Researcher: The target is a bacterial bifunctional deaminase-reductase C-terminal domain-containing protein from Bacillales.

Target sequence: MTMAGEAAVFLAVSLDGCIATRDDGVDWLNNVRGEGDNGYGAFYSTVDTVVMGRRTYDWMMEETDGEYPYEGKPGYVISEDRRRPTEHVSFTKSPVNLIQQLKRDGRRIWIVGGSLLIHSLLEAEEVDELILTMAPVILGDGIPLFYKSRVAQSFSLKSTRRYGDFVELHYLKEA

Starting nanobody, numbered sequentially along the chain: EVQLVESGGGVVQPGGSLRLSCVASRITKRLKAVAWYRQTPGNQRDWLATIFPGGIIQYADSVKGRFTVSRDNAKNTVYLQMNSLRPEDTALYYCRDSNNDYWGQGTLVTVSS

Structure prediction before any mutation:
């Protein structure tokens, strides 16, 4: 009865395809002219589950002084350590199995990052949507969104939107 | 229903400064993604700045360098520090919770000599 769930990548990316500086910094986004919330609220309202890598989780919790930013949306953190769930997140080792189970449960999944988690899910062909907000910045030597992959994939363009000097590209996985 | 409450508005001379505050009406509602807007009579709300959950802050060109957004997680408060105020900054200032699409009632800022 329940339709299968969908997993989406939603993030900002530089013109040269990077999601962060080599030291995991995102300050380069602070200098870009946006517009409102750049579509964040609209996307966030569609999400019922959040998945992220351990490094992204740790960075996020440090940046927020320990305040989980996605209250009301259960989270999963990909980590080799077995850890007890918090109020907000559970820890698991296997991202592909997790995403497949969440989709079977009909969940709308936000894959927050980082780049290695996204790479693993792309190689498993488990990313259904790419919502990429292109910033007008060339980072040069940053952490790439896309690593070398054994799997070629095509996406169809659903829409584009402008937010100040950002351009959002919304791509859907081809059936 | 949860509402946002802005405060800190008032009358100030050109070149002056004001700090606006944005809090949720319920203590248990945590502010994560917050945007500031302003509105003059007969016009649509103009976006000024947004602070995102990860701490990224973006500004409209009209206020960049003069306005600064900050957050105090312990007080569950987002601030808009406005410096070098000009008469064209006279407006009703609103905050919005982008995670939940809540708006405040606004706080009036008047810049006049």
């Amino acid at each position: 009865m329940t339709m299968a769930g969908e997993a989406a990548v939603f993030l900002a990316v530089s013109l040269d395809g990077c999601i962060a500086t080599r030291d995991d910094g995102v300050d380069w986004l602070n200098n870009v002219r946006g517009e409102g919330d750049n579509g964040y609220g609209a996307f966030y309202s569609t999400v019922d589950t959040v998945v992220m890598g351990r490094r992204t989780y740790d960075w996020m919790m440090e940046e927020t002084d320990g305040e989980y930013p996605y209250e009301g949306k259960p989270g999963y953190v990909i980590s080799e350590d077995r850890r007890r769930p918090t109020e907000h997140v559970s820890f698991t080792k296997s991202p592909v199995n997790l995403i497949q189970q969440l989709k079977r449960d009909g969940r709308r999944i936000w894959i927050v990052g980082g780049s290695l988690l996204i790479h693993s899910l792309l190689e498993a062909e488990e990313v259904d949507e790419l919502i990429l907000t292109m910033a007008p910045v060339i980072l040069g030597d940053g952490i790439p969104l896309f690593y070398k992959s054994r799997v070629a994939q095509s996406f169809s363009l659903k829409s584009t939107r402008r937010y100040g000097d950002f351009v959002e590209l919304h791509y859907l996985k081809e059936a | 229903e949860v509402q946002l409450v802005e405060s800190g508005g008032g009358v100030v001379q050109p070149g002056g400064s004001l700090r606006l505050s944005c809090v949720a009406s319920r203590i248990t509602k945590r502010l994560k993604a917050v945007a500031w807007y302003r509105q003059t009579p007969g016009n649509q709300r103009d976006w000024l700045a947004t602070i995102f959950p990860g701490g990224i802050i973006q500004y409209a060109d009209s206020v960049k360098g003069r306005f600064t957004v900050s957050r105090d997680n312990a007080k569950n408060t987002v601030y808009l520090q406005m410096n070098s105020l000009r008469p064209e900054d006279t407006a009703l200032y609103y905050c919005r919770d982008s995670n939940n699409d809540y708006w405040g009632q606004g706080t009036l800022v008047t810049v006049s000599s």

Modeller: All structures and binding effects here are computed predictions, not experimental measurements.

Researcher: The binder's Phe52, in CDR2, lies against target Asp37 and Tyr40. If I introduce Phe52Trp, does binding go down?

Modeller: No, predicted binding holds steady. The larger ring also reaches target Asn38, but binder Ala33 and Pro53 lose Tyr40, so gains and losses may cancel. The starting design remains the reference.

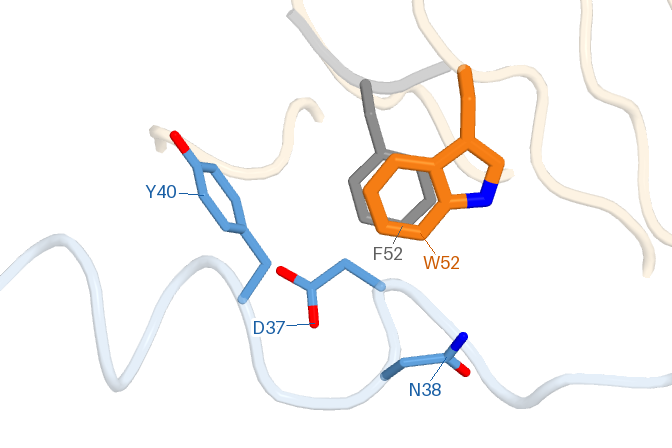
Phe52Trp by target Asp37, Asn38 and Tyr40, with the old side chain gray, the new one orange and target residues blue. Here and below, any dashes link polar atoms that lie close in one sampled model; only those that persist from model to model count as bonds in the text.

Researcher: Ile56, also in CDR2, rests on target Val26 and Leu29. Which way does Ile56Asp move binding?

Modeller: Sharply downward in the prediction, with no reliable placement of the binder. A carboxylate probably suits this hydrophobic patch poorly.

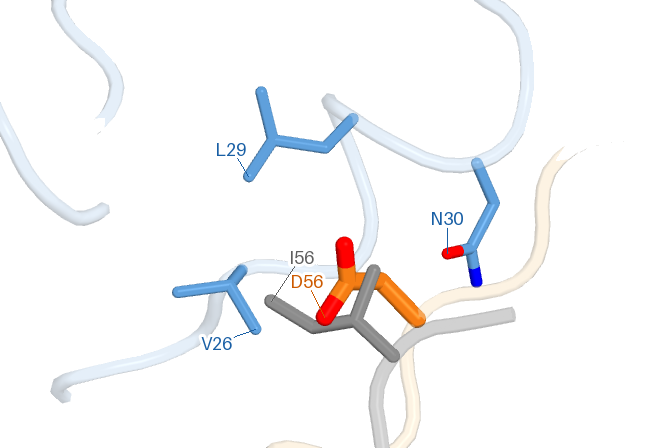
Ile56Asp with target Val26, Leu29 and Asn30.

Researcher: Binder Gln58 hydrogen-bonds to target Asn38 and the Leu29 backbone, and touches Phe166. After Ile56Asn/Gln58Trp, is binding more or less avid?

Modeller: Far less avid, the prediction suggests, and the arrangement becomes uncertain. Tryptophan may not reproduce glutamine's hydrogen bonds, but either swap could be responsible.

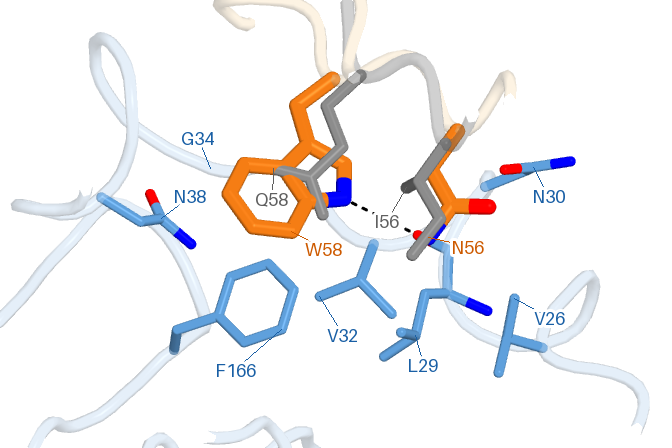
Ile56Asn/Gln58Trp with target Val26, Leu29, Asn30, Asn38 and Phe166.

Researcher: In CDR3, Ser98 hydrogen-bonds to target Asp37. Does the Ser98Val variant bind less well than the reference?

Modeller: No, it is predicted to bind better and becomes the reference. Valine gives up the hydrogen bond but contacts both Asp37 and Tyr40, and binder Lys32 gains a salt bridge to target Glu67. Covering the aromatic ring may be worth more than the hydroxyl.

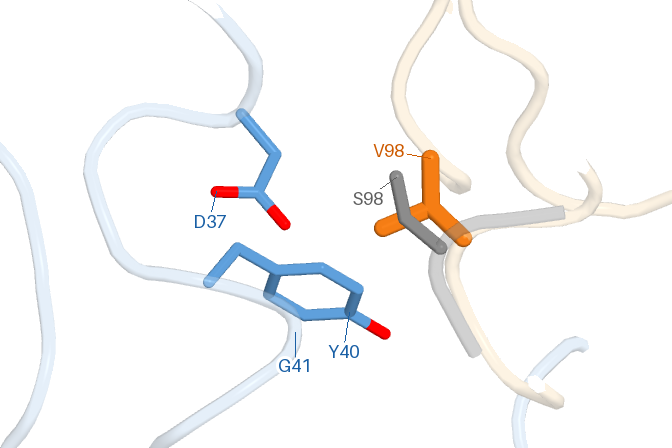
Ser98Val with target Asp37, Tyr40 and Gly41.

Researcher: Binder Ile56 now also touches target Asn30. Asn99, in CDR3, hydrogen-bonds to target Tyr40 and the Pro69 backbone and leans on Tyr44. What does Ile56Pro/Asn99Asp do to complex formation?

Modeller: It is predicted to be strongly disfavoured. Pro56 loses Asn30, while Asp99 keeps both tyrosines but loses the Pro69 bond. Proline could strain the loop, and aspartate lacks the amide donor; their effects cannot be separated.

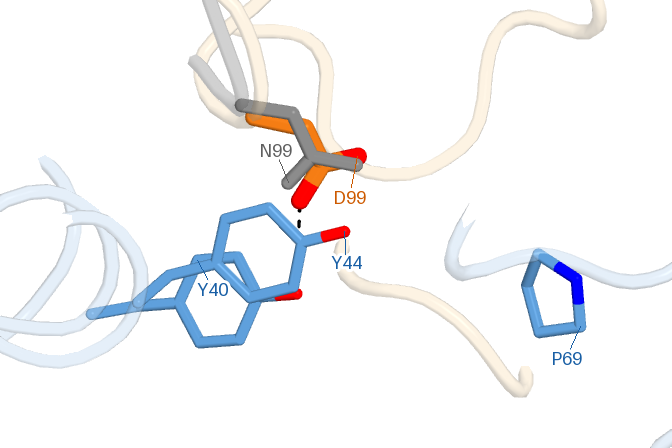
Asn99Asp with target Tyr40, Tyr44 and Pro69.

Researcher: How does Asn99Glu alone, at that same tyrosine contact, change binding?

Modeller: It leaves predicted binding about as is, so Asn99 stays. Glutamate keeps both tyrosines, though the Pro69 bond and the salt bridge from binder Arg96 to target Asp37 disappear. Neither seems essential in this variant.

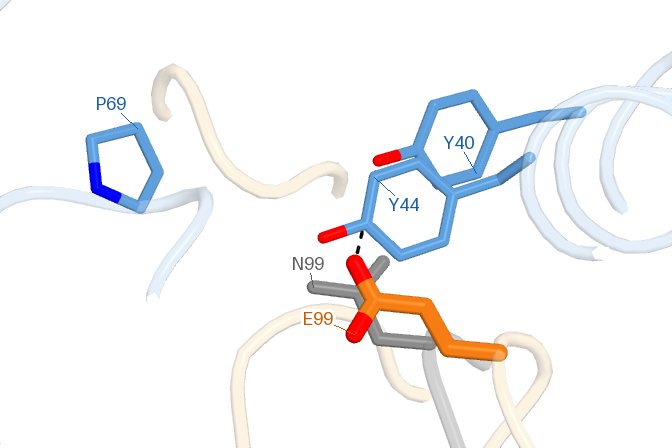
Asn99Glu with target Tyr40, Tyr44 and Pro69.

Researcher: Binder Phe52 sits on target Asp37, and Pro53 on Tyr40, Pro69 and Tyr70. If I introduce Phe52Asn/Pro53Ile, does binding go down?

Modeller: Yes, predicted binding drops steeply, and no dependable binding mode emerges. Losing the aromatic ring, reshaping CDR2, or both could be the cause.

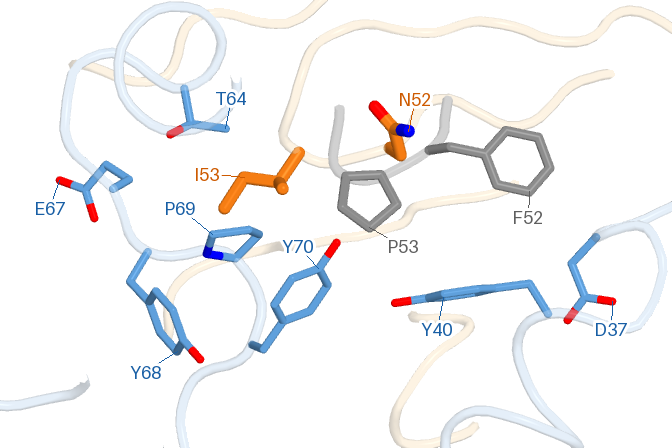
Phe52Asn/Pro53Ile, overlaid on the earlier design's pose, with target Asp37, Tyr40, Pro69 and Tyr70.

Researcher: Binder Thr50 hydrogen-bonds to the target's Gly36 backbone, while Phe52 and Arg96 meet Asp37. Which direction does binding take with Thr50Ile/Phe52Ala/Arg96Gly?

Modeller: Far downward, as modelled, with the binder's position unresolved. A hydroxyl, a ring and a positive charge all vanish around one target loop, which plausibly leaves it unsupported.

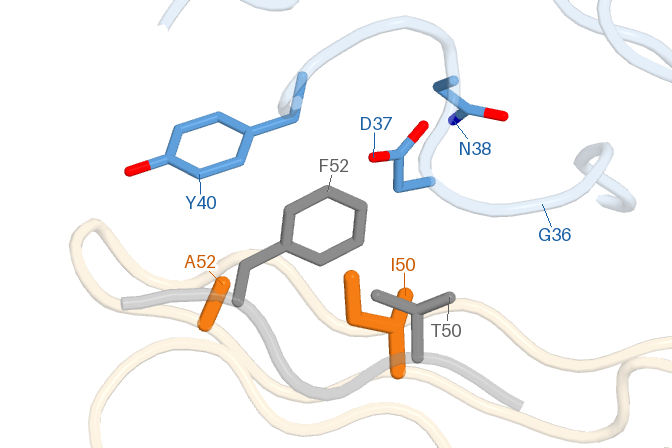
Thr50Ile/Phe52Ala with target Gly36, Asp37, Asn38 and Tyr40.

Researcher: Back to Pro53, against target Tyr40, Pro69 and Tyr70. After Pro53Glu, is binding more or less avid?

Modeller: More avid, by prediction, making this the reference. Glutamate touches Tyr40 and forms a hydrogen bond that proline's side chain cannot. That may outweigh the lost salt bridges from binder Arg30 and Lys32 to target Glu67.

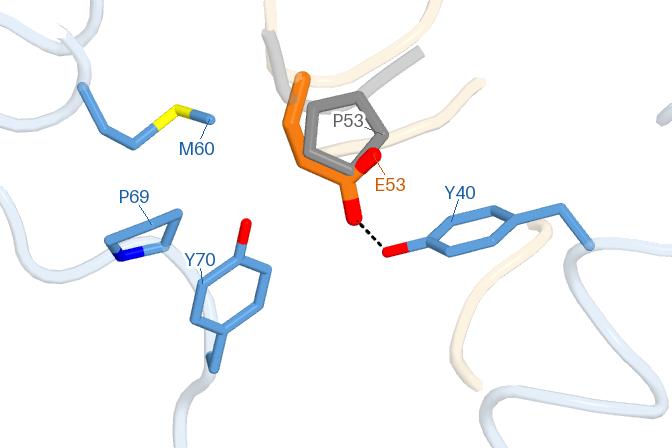
Pro53Glu with target Tyr40, Met60, Pro69 and Tyr70.

Researcher: Binder Arg96 pairs with target Asp37, and Asn99 touches Tyr44. Does the Arg96Thr/Asn99Ser variant bind less well?

Modeller: Yes, much less well in the prediction, and without a trustworthy pose. Both replacements are shorter and may fall short of their partners, with threonine also removing the charge.

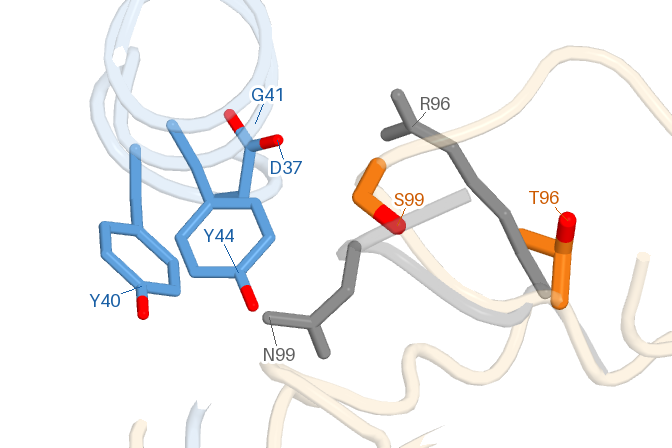
Arg96Thr/Asn99Ser, overlaid on the earlier design's pose, with target Asp37, Tyr40, Gly41 and Tyr44.

Researcher: Lys32, in CDR1, contacts target Pro69, while Gly54, in CDR2, only grazes Trp59 and Glu63. What is the outlook for the complex with Lys32Val/Gly54Arg?

Modeller: Its formation is predicted to be favoured, and both swaps join the reference. Val32 keeps Pro69, Arg54 stretches across target Val26 and Trp59, and binder Glu53 shifts from Tyr40 to Tyr70. Arginine probably fills unused space, though valine may contribute too.

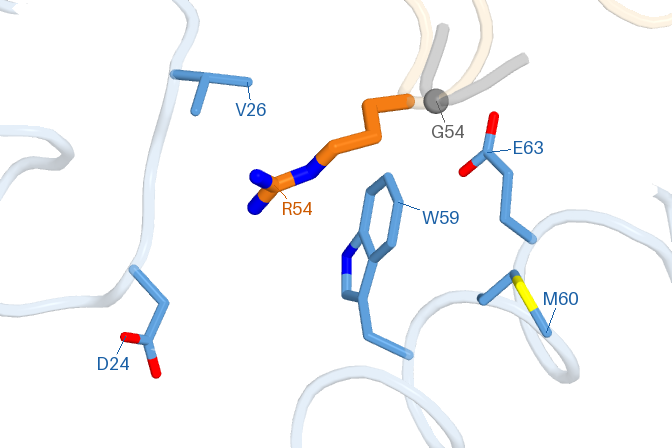
Gly54Arg with target Asp24, Val26, Trp59, Met60 and Glu63.

Researcher: Binder Phe52 still rests on target Asp37. How does Phe52Trp change binding in this background?

Modeller: It severely erodes predicted binding. Tryptophan adds Tyr40, but binder Val32 loses Pro69, Ala33 loses Tyr40, and Glu53 loses its bond to Tyr70. The bulk tolerated earlier may now displace its neighbours.

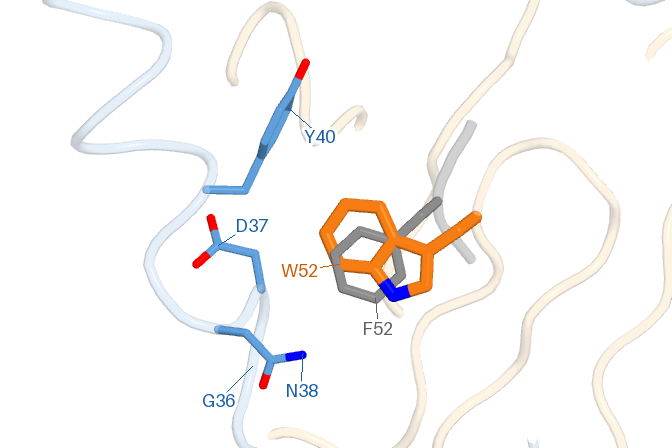
Phe52Trp with target Gly36, Asp37, Asn38 and Tyr40.

Researcher: Binder Asn99 hydrogen-bonds to target Tyr40 and touches Tyr44. If I introduce Asn99Glu now, does binding go down?

Modeller: Yes, this time predicted binding drops. The contacts are unchanged, so they do not explain why.

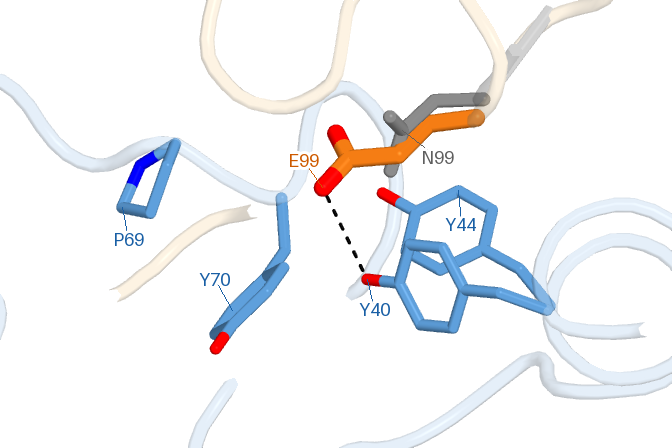
Asn99Glu with target Tyr40, Tyr44, Pro69 and Tyr70.

Researcher: Lys29, in CDR1, forms a salt bridge with target Glu71. Which way does Lys29Asn move binding?

Modeller: Neither way appreciably, as computed. Asparagine makes no lasting target contact, suggesting the bridge adds little, perhaps because water competes for the charges.

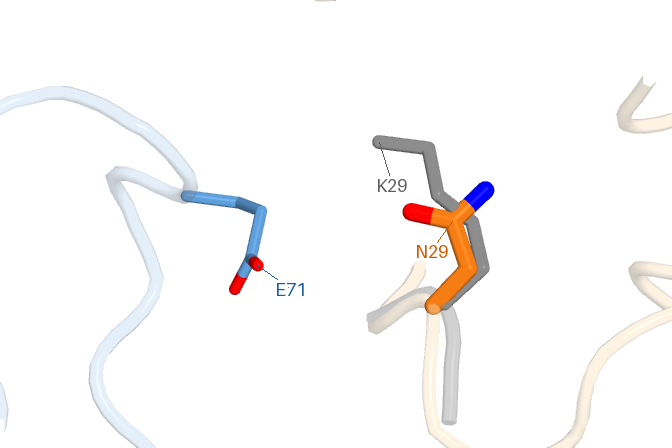
Lys29Asn with target Glu71.

Researcher: And after Lys29Arg, at the same Glu71 contact, is binding more or less avid?

Modeller: Apparently neither; predicted binding looks unchanged. Arginine keeps the bridge, again consistent with charge mattering little here. The reference retains Lys29.

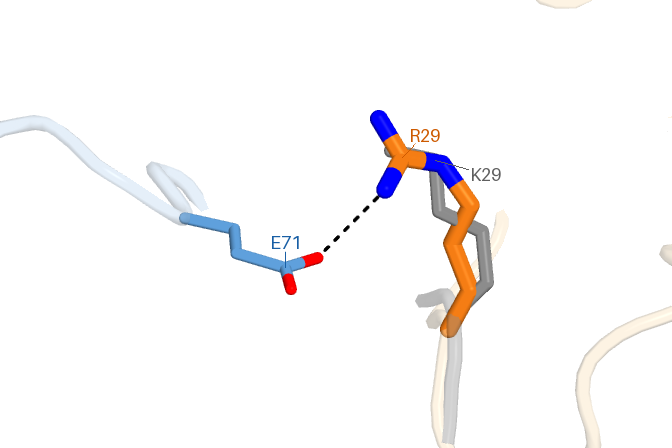
Lys29Arg with target Glu71.

Researcher: Besides Lys29 on target Glu71, binder Ala33 touches Tyr40 and Glu53 hydrogen-bonds to Tyr70. Does the Lys29Tyr/Ala33Val/Glu53Pro variant bind less well?

Modeller: No, it is predicted to bind better, and all three enter the reference. Tyr29 lies against Glu71, Val33 covers Tyr40, and the restored Pro53 just brushes target Glu63. Binder Arg26 now bridges to Glu71, and Arg54 to target Asp24. Fuller packing and these charge pairs may help, but no single swap can take the credit.

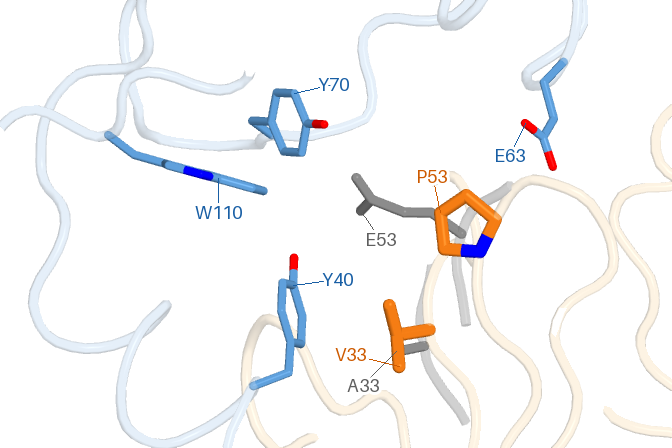
Ala33Val/Glu53Pro with target Tyr40, Glu63, Tyr70 and Trp110.

Researcher: Binder Ile56 still covers target Val26 and Leu29. What does Ile56Gln do to complex formation?

Modeller: It is predicted to leave it about the same, so Ile56 stays. Glutamine keeps Leu29 but loses Val26, Arg54 loses its Asp24 salt bridge, and binder Gln58 changes hydrogen-bond partners. A long, neutral side chain seems acceptable where the short, charged aspartate was not.

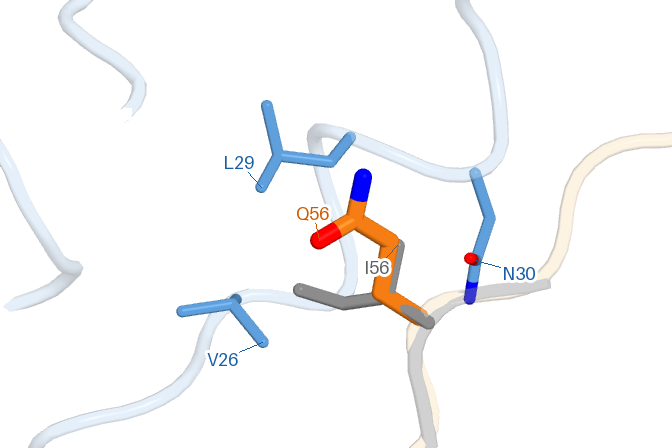
Ile56Gln with target Val26, Leu29 and Asn30.

Researcher: Which design comes out best overall?

Modeller: The one carrying Lys29Tyr/Lys32Val/Ala33Val/Gly54Arg/Ser98Val. It is predicted to bind far better than the start, with a confidently modelled interface.

Its sequence is: EVQLVESGGGVVQPGGSLRLSCVASRITYRLVVVAWYRQTPGNQRDWLATIFPRGIIQYADSVKGRFTVSRDNAKNTVYLQMNSLRPEDTALYYCRDVNNDYWGQGTLVTVSS

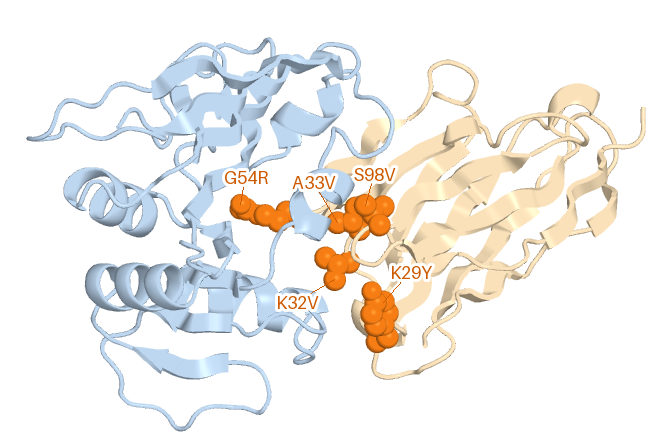
The final complex, with the target pale blue, the binder pale orange and side chains that differ from the start as orange spheres.

Researcher: What does this target want from a binder?

Modeller: The predictions favour compact hydrophobic side chains around target Tyr40 and Pro69: valine at binder positions 98, 33 and 32, although only Val98 was tested alone. Neutral Asn99 suits the Tyr40 and Tyr44 pair.

The target loop from Gly34 to Asp37 is held by binder Trp47, the Thr50 hydroxyl, the Phe52 ring, the Gln58 amide and the Arg96 charge. Across CDR2, the predictions favour long, positive Arg54 reaching target Asp24, Val26 and Trp59, and an uncharged isoleucine or glutamine at 56 against Leu29. Binder position 29 is forgiving, and the preference at 53 seems to depend on its neighbours.

They argue against aspartate at 56, against stripping several side chains from around target Asp37 at once, and against tryptophan at 52 or glutamate at 99, both harmless early on but costly once the surrounding residues change.